# Point mutations in a minibinder directed at the methyltransferase RsmD

The target is the 16S rRNA (guanine(966)-N(2))-methyltransferase RsmD from Desulfobulbaceae bacterium A2.

Target sequence: MRIVGGVARGRRLHPPPANLAIRPSSDLLRESLCNILGPAQFRGHVLDLFAGTGAVGIEALSRGATGVVFVDRDLGALRLIEKNLLLLRNLINGCSLHLLRHDLQGGLDFLQRPELPPAASYRLVFLDPPYEKNLAGPTLAMVDRAQLLAPDGVVVVEERWPTELPQRCGSLHLDDTRRYGKAGLWFYRQHETA

Starting minibinder: MSNEREYTKAEKEIAKFLKENPKEIKKMSPDEFHDLVRSGLFASNPALAEEFAVQDFMFMYDFVLENEEFDEEEFLRELKEKREKRKQ

Backbone model:
């Protein structure tokens, strides 16, 4: 698993230890995600929900993110992310970094802490829940209700392909889907109604 | 002088550890340092290690590497200042 672009391109990340049930991120999927979003989408605050290895959030840091909030309920995942961030420390100096241990079943109110980015400030929210646990839809609804997105912000969901995800979730509308073998990406953006 | 109320127990314990072991730490990789602090130094009281953000680990490691001699008072002052700024 490696960083595919930005200032840390080519740096290898630590794989998840064998004793942790963390799905590694696909280099191909991450490269495609970044190409679809374009460079400007990463320049801001990024929220990596179900962070796992943190590969998406770390990729965003390499591509100029102001900061990343990594959320996972698994302490082992957060420790892996810490180690990877320590390896990259000279390249991401000055970035805002938050690693939060939370189970999202309790909602997103923990994101309202004053030291975290305010509401309506995230350029990218990434949702990569465990596959086939019916977590993506409910979490997307939480994200919509929390009003997290900056103008032109995007929510990206990774799930097993095929999966039926909503065409609309409140203000969030499904704008694009992409298949990568057994995985897929779903892209949601806010749409104003006249 | 302000006393122990100015610095937490975790801050004082890490400062003492860094002061006592600078040559050993300079030989470590970032991974070895991280594991030594979280799984070694604070093994019997992991809650103390949880006070530190990833930026604090970066600062601790770099402070030891970048200084010929460890100045405990300077380390503690800078650590506390950085941690307080992050809360704003």
């Amino acid at each position: 698993m490696r960083i595919v672009g930005g200032v840390a391109r080519g740096r290898r990340l630590h794989p998840p230890p064998a004793n942790l049930a963390i799905r590694p991120s696909s280099d191909l999927l991450r490269e495609s995600l970044c190409n679809i979003l374009g460079p400007a989408q990463f320049r801001g605050h990024v929220l990596d929900l179900f962070a796992g290895t943190g590969a998406v959030g770390i990729e965003a840091l390499s591509r100029g993110a102001t900061g990343v909030v990594f959320v996972d309920r698994d302490l082992g995942a957060l420790r892996l992310i810490e180690k990877n961030l320590l390896l990259l420390r000279n390249l991401i100096n000055g970035c805002s970094l938050h690693l939060l241990r939370h189970d999202l079943q309790g909602g997103l109110d923990f994101l309202q802490r004053p030291e975290l980015p305010p509401a309506a400030s995230y350029r990218l929210v990434f949702l990569d829940p465990p596959y086939e646990k019916n977590l993506a839809g409910p979490t997307l609804a939480m994200v919509d209700r929390a009003q997290l997105l900056a103008p032109d912000g995007v929510v990206v969901v990774e799930e097993r392909w095929p999966t039926e995800l909503p065409q609309r979730c409140g203000s969030l509308h499904l704008d694009d889907t992409r298949r990568y073998g057994k995985a897929g990406l779903w892209f949601y953006r806010q749409h104003e109604t006249a | 002088m302000s006393n122990e109320r100015e610095y937490t127990k975790a801050e004082k314990e890490i400062a003492k550890f860094l002061k006592e072991n600078p040559k050993e730490i300079k030989k470590m990789s970032p991974d070895e340092f991280h594991d030594l602090v979280r799984s070694g130094l604070f093994a019997s009281n992991p809650a103390l290690a949880e006070e530190f953000a990833v930026q604090d680990f970066m600062f601790m490691y770099d402070f030891v590497l970048e200084n010929e001699e460890f100045d405990e008072e300077e380390f503690l002052r800078e650590l506390k200042e950085k941690r307080e700024k992050r809360k704003q």

All structures and binding effects described here are model predictions, and experiments might show otherwise.

## E20K + R38Y

The first mutant is compared with the starting design, the initial reference. Binder Glu20, in helix 1, makes no lasting contact with the target. Arg38, in helix 2, forms a salt bridge with target Glu82 and lies against target Arg79, whose charge it shares. E20K + R38Y is predicted to bind far more tightly and becomes the reference.

Tyr38 rests against Arg79 and hydrogen-bonds to Glu82, while Lys20 stays clear of the target. Binder Pro30 gains target Leu87 and binder Phe57 gains Glu82, although binder Glu50 loses its salt bridge to Arg79. Tyrosine plausibly helps by keeping a polar link to Glu82 without repelling Arg79, but its effect is not separated from that of E20K.

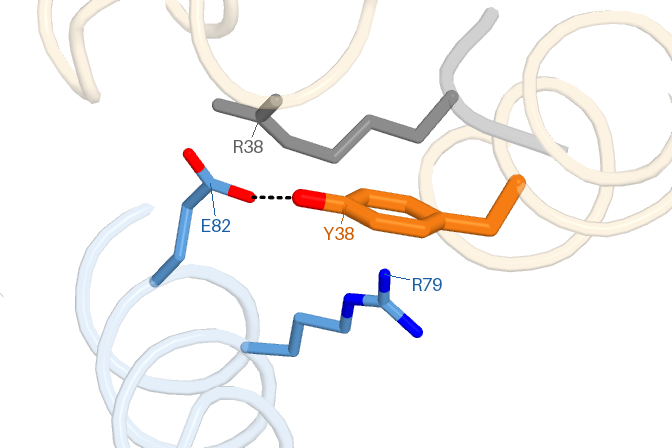
R38Y beside target Arg79 and Glu82, with the old side chain in gray, the new one in orange and target residues in blue. These views use one predicted model apiece and draw its polar contacts as dashes; the text goes by what most predictions agree on, which may be fewer bonds.

## Y61D

Binder Tyr61, in helix 4, lies against target Arg89. The predictions classify Y61D as strongly affinity-reducing, and the reference is retained.

The mutant cannot be placed on the target with confidence. Although aspartate could in principle pair with arginine, it is short and lacks a ring, which suggests that Arg89 needs a broad surface here more than an additional opposite charge.

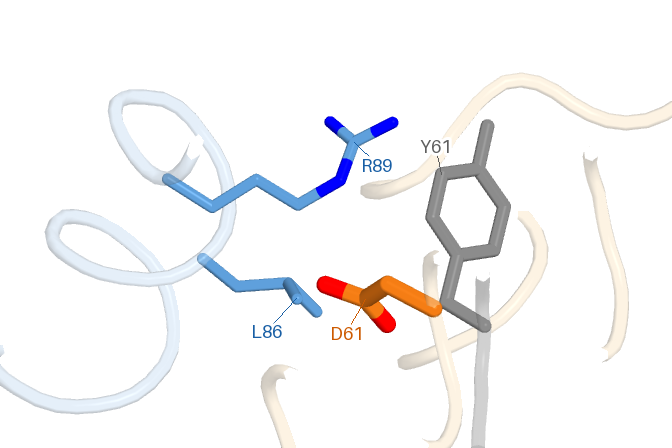
Y61D overlaid on the reference pose, with target Leu86 and Arg89.

## P30V + E50D

Binder Pro30, in helix 2, contacts target Leu86 and Leu87, while Glu50, in helix 3, now has no persistent partner. If tested, P30V + E50D is expected to come out behind the reference, so neither mutation is kept.

Val30 reaches the same leucines, and Asp50 has no partner either. Binder Val54 gains Leu86, while binder Asp62 loses its close packing with target Arg89. These small shifts do not clearly explain the decline.

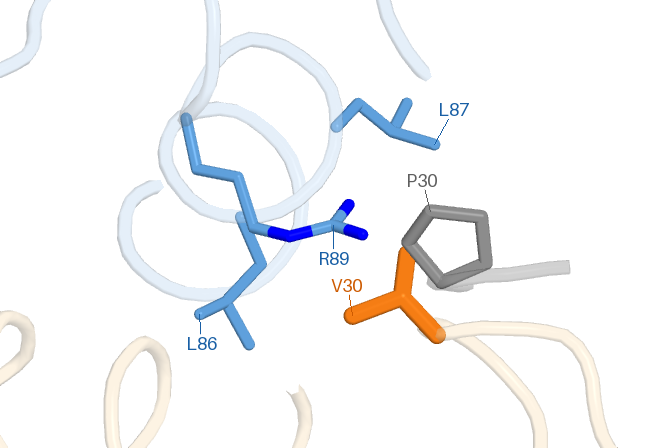
P30V with target Leu86, Leu87 and Arg89.

## H34F + L41K

In helix 2 of the binder, His34 hydrogen-bonds to target Glu82 and also lies against Lys83 and Leu86. Leu41 has no regular contact with the target. With H34F + L41K engineered in, the binder is predicted to be a much looser partner, and the reference stands.

No reliable binding geometry emerges. Phenylalanine retains a ring but cannot hydrogen-bond to Glu82, a likely cost, although the new charge at position 41 may also contribute.

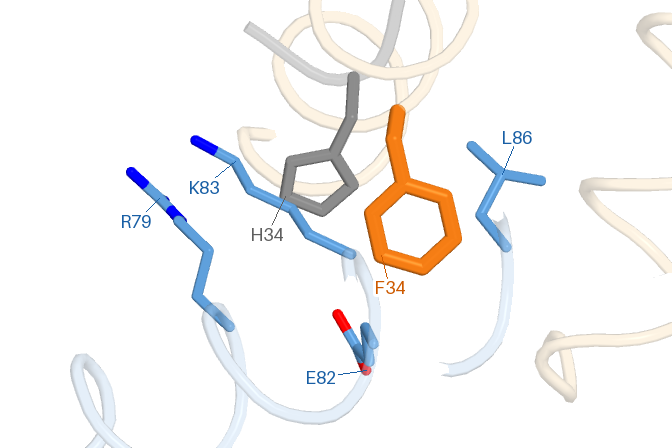
H34F with target Arg79, Glu82, Lys83 and Leu86.

## P30S + M58F

Binder Pro30 touches target Leu86 and Leu87, and Met58, in helix 4, sits against target Leu85, Leu86 and Arg89. For P30S + M58F, predicted binding is higher, and this mutant becomes the reference.

Phe58 preserves the methionine's contacts and extends to Leu97 on a target strand. Ser30 keeps Leu86 but gives up Leu87, and binder Tyr38 settles against target Glu82. The aromatic ring probably fills the leucine-rich patch more completely, though the serine could share the credit.

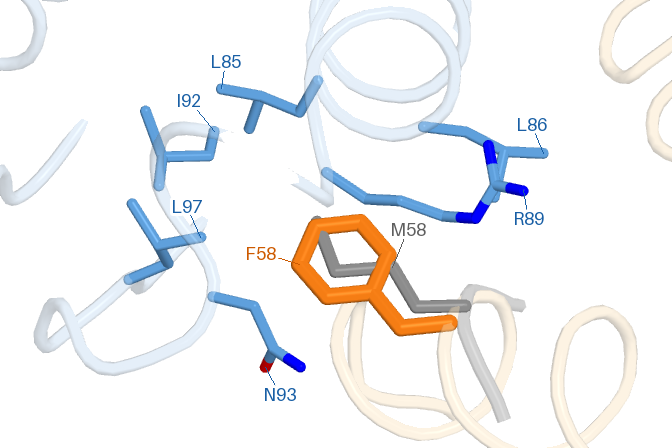
M58F among target Leu85, Leu86, Arg89, Ile92, Asn93 and Leu97.

## H34W + Y38D

Binder His34 and Tyr38 both hydrogen-bond to target Glu82, with the histidine also covering Lys83 and Leu86 and the tyrosine covering Arg79. H34W + Y38D yields a far looser binder in the model and is discarded.

The predicted complex is too uncertain for contacts to be assigned. Tryptophan may be too bulky for the histidine's site, and aspartate replaces a hydrogen-bond donor with a negative charge near Glu82. Either could account for the loss.

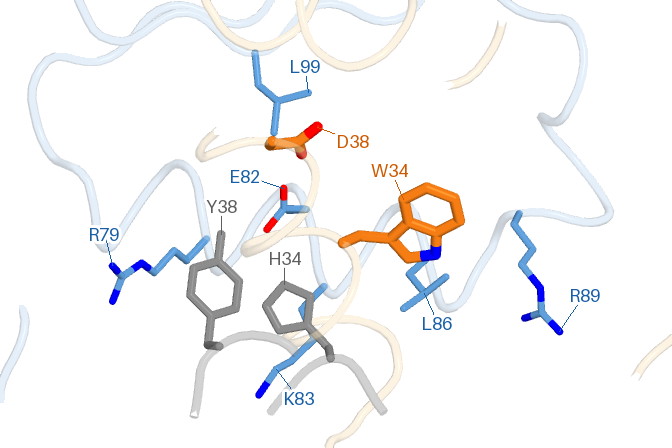
H34W + Y38D overlaid on the reference pose, with target Arg79, Glu82, Lys83 and Leu86.

## R86Y + Q88K

Binder Arg86, in helix 5, only grazes target Glu115, and the terminal Gln88 has no stable contact. R86Y + Q88K is flagged as probably much looser than the reference, which remains in place.

The model finds no dependable placement for this mutant. The slight contact made by the original residues does not explain so large an effect.

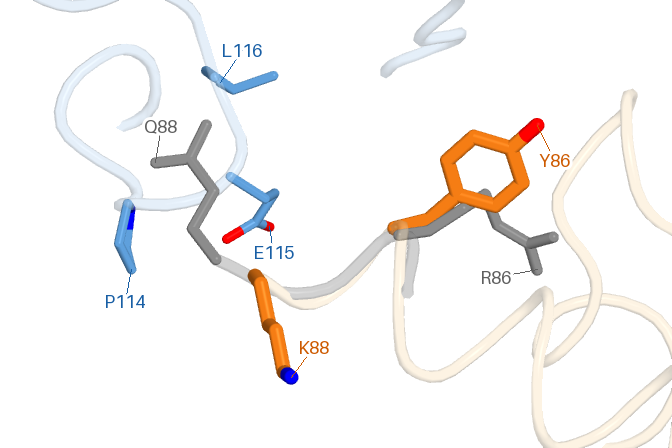
R86Y + Q88K overlaid on the reference pose, near target Pro114, Glu115 and Leu116.

## D31G + E78Q

Binder Asp31, in helix 2, hydrogen-bonds to His14 in a target loop and also touches target Lys83. Glu78, in helix 5, makes no sustained contact. D31G + E78Q is classified as affinity-enhancing in the predictions and becomes the reference.

Gly31 merely brushes His14 and Lys83, Gln78 remains out of contact, and binder Tyr61 gains target Leu86. The hydrogen bond to His14 thus appears dispensable. Removing the side chain may let the binder seat more closely, but the pair also removes two negative charges, and the cause is unresolved.

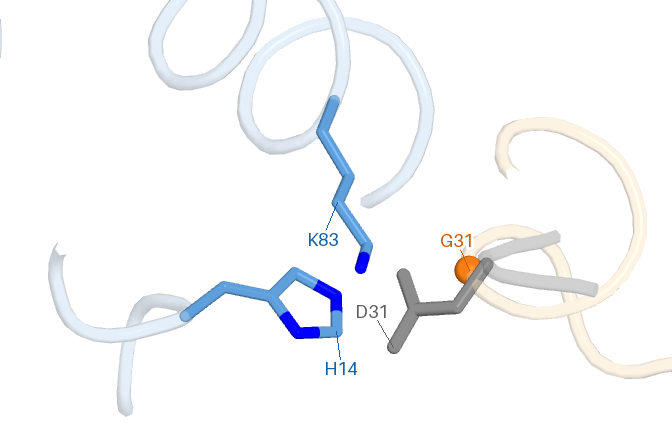
D31G with target His14 and Lys83.

## G31Q + F58K

Binder Gly31 lies at the edge of contact with target His14 and Lys83, while Phe58 engages target Leu85, Leu86, Arg89 and Leu97. If tested, G31Q + F58K should fall far behind the reference according to the model, and it is not carried forward.

No well-defined complex is obtained. Lysine would put a positive charge among leucines and next to Arg89, which seems the likelier problem, although glutamine also restores bulk at position 31.

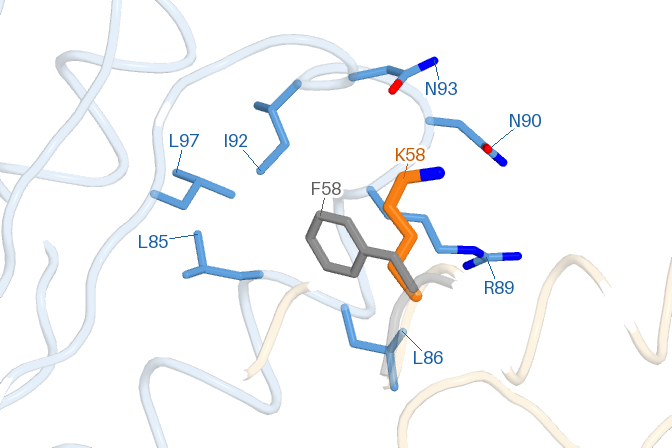
F58K overlaid on the reference pose, with target Leu85, Leu86, Arg89 and Leu97.

## F57L + F58I

Binder Phe57 rests on target Glu82 and Leu86, and its neighbour Phe58 spans Leu85, Leu86, Arg89 and Leu97. The target is expected to find F57L + F58I a much looser partner, leaving the reference unchanged.

The binder's position becomes uncertain even though both replacements are hydrophobic. Shape and reach probably matter. Methionine is accommodated at position 58, so a ring is not essential there, but the shorter, β-branched isoleucine may fit poorly. The loss could equally arise at position 57.

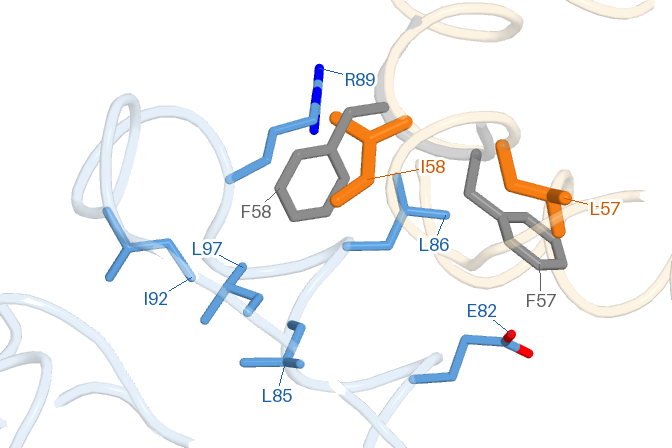
F57L + F58I overlaid on the reference pose, with target Glu82, Leu85, Leu86, Arg89 and Leu97.

## Y38E + D62G

Binder Tyr38 lies against target Arg79 and hydrogen-bonds to Glu82, while Asp62, in helix 4, forms a salt bridge with target Arg89. For Y38E + D62G, computed binding is much lower, and both mutations are dropped.

The mutant has no trustworthy docked arrangement. Like aspartate before it, glutamate at position 38 may be repelled by Glu82 despite the nearby Arg79. Glycine also removes the salt bridge and may weaken helix 4.

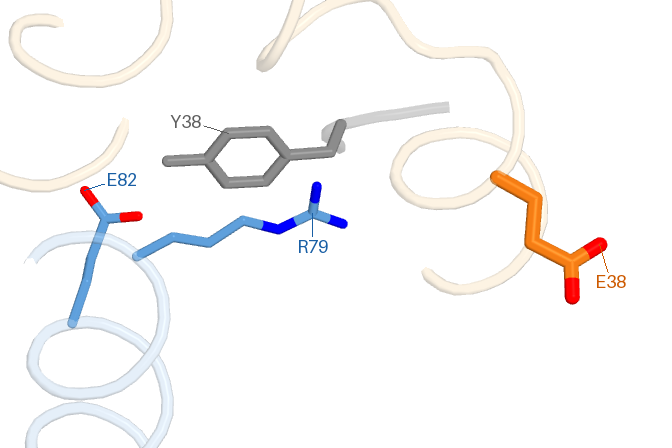
Y38E overlaid on the reference pose, with target Arg79 and Glu82.

## P22A

Binder Pro22, in helix 1, has no consistent contact with the target. Applied to the reference, P22A yields a binder predicted to be tighter, which becomes the new reference.

Ala22 does not engage the target either, but target Leu86 gains binder Phe33 and loses binder Phe57. The benefit is presumably indirect: alanine suits a helix better than proline and may adjust how the binder presents its interface.

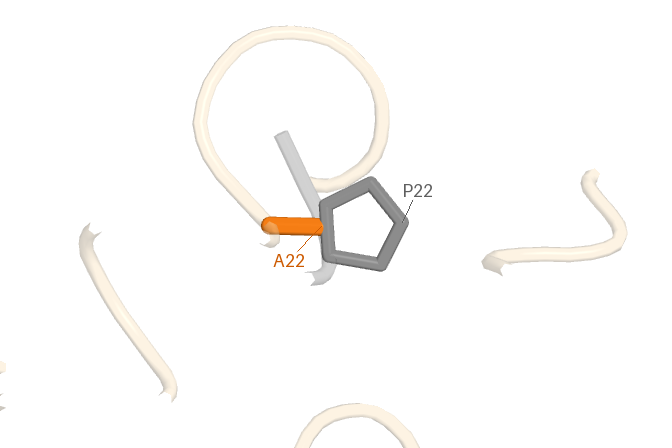
P22A, with no target residue close enough to be drawn.

## V54E + D62E

Binder Val54, in helix 4, nestles among target Glu82, Leu85, Leu97 and Leu99, and Asp62 pairs with target Arg89. V54E + D62E is flagged as probably far looser than the reference and is set aside.

The model cannot settle on a bound orientation. Glu54 would bury a carboxylate among leucines and beside Glu82. This looks more damaging than lengthening the acid at position 62, though neither mutation is examined alone.

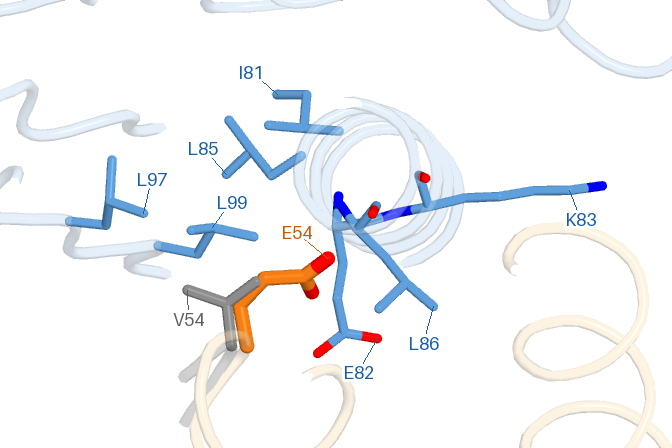
V54E overlaid on the reference pose, with target Glu82, Leu85, Leu97 and Leu99.

## G31Y + F33L

In helix 2 of the binder, Gly31 skims target His14 and Lys83, and Phe33 contacts target Leu86. The predicted classification of G31Y + F33L is strongly affinity-reducing, so the reference holds.

No convincing complex is produced. Tyrosine may crowd a site where glycine and aspartate are accommodated, and leucine may fail to reach Leu86 or to support the binder's core.

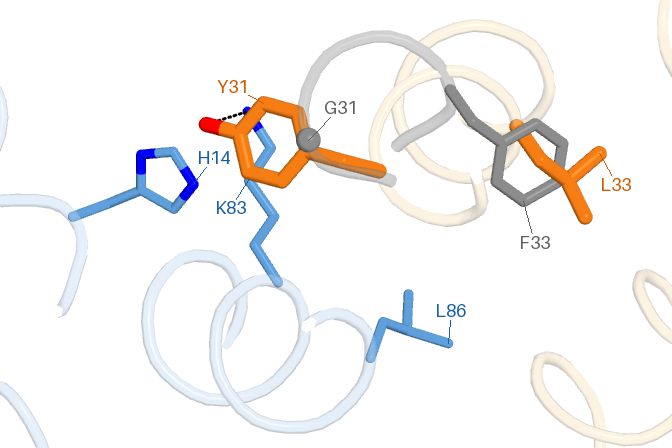
G31Y + F33L with target His14, Lys83 and Leu86.

## L65V

Binder Leu65, in helix 4, makes only marginal contact with target Arg89. If tested, L65V is expected to come out about level with the reference, and it is not adopted.

Val65 has no lasting target contact, and binder Tyr61 loses target Leu86. Neither contact seems to contribute much.

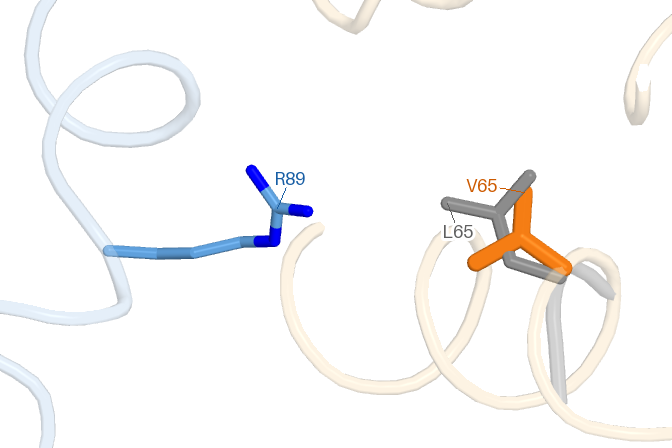
L65V near target Arg89.

## What the target favors

The best design overall is the reference established by P22A. It carries E20K + P22A + P30S + D31G + R38Y + M58F + E78Q, has a confidently modelled interface, and is predicted to bind far better than the starting design.

Final sequence: MSNEREYTKAEKEIAKFLKKNAKEIKKMSSGEFHDLVYSGLFASNPALAEEFAVQDFFFMYDFVLENEEFDEEEFLRQLKEKREKRKQ

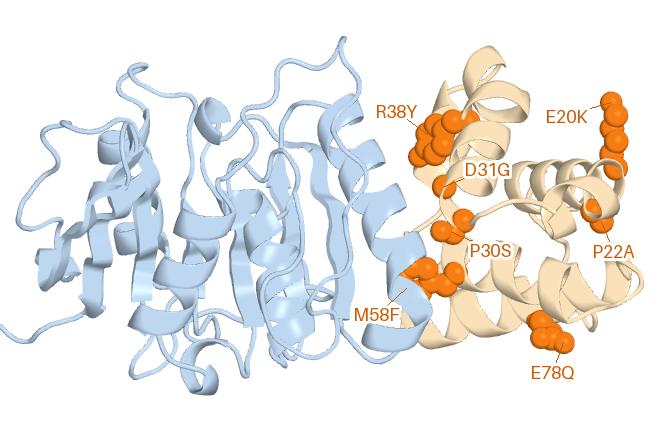
The final complex, with the target in pale blue, the binder in pale orange and side chains that differ from the start as orange spheres.

The predictions favor a binder whose helices 2 and 4 cover the target helix running through Arg79 and Arg89, together with the adjacent strand. Target Leu85, Leu86, Leu97 and Leu99 call for well-fitted hydrophobic side chains, supplied chiefly by binder Val54 and Phe58, with Phe33 and Phe57 alongside.

Around this patch, the favored chemistry is more polar. Binder His34 and Tyr38 offer rings that hydrogen-bond to target Glu82, binder Asp35 pairs with target Lys83, and binder Gln55 hydrogen-bonds to the backbone of target Leu97. Target Arg89 is met by the ring of binder Tyr61 and the charge of Asp62. Small residues serve at binder positions 30 and 31, and alanine is preferred to proline at 22.

The predictions argue against aspartate at binder position 61. Less certainly, since these mutations come in pairs, they also disfavor charges at 54 or 58, acids at 38, phenylalanine or tryptophan at 34, large side chains at 31, and smaller aliphatic residues in place of the interface phenylalanines.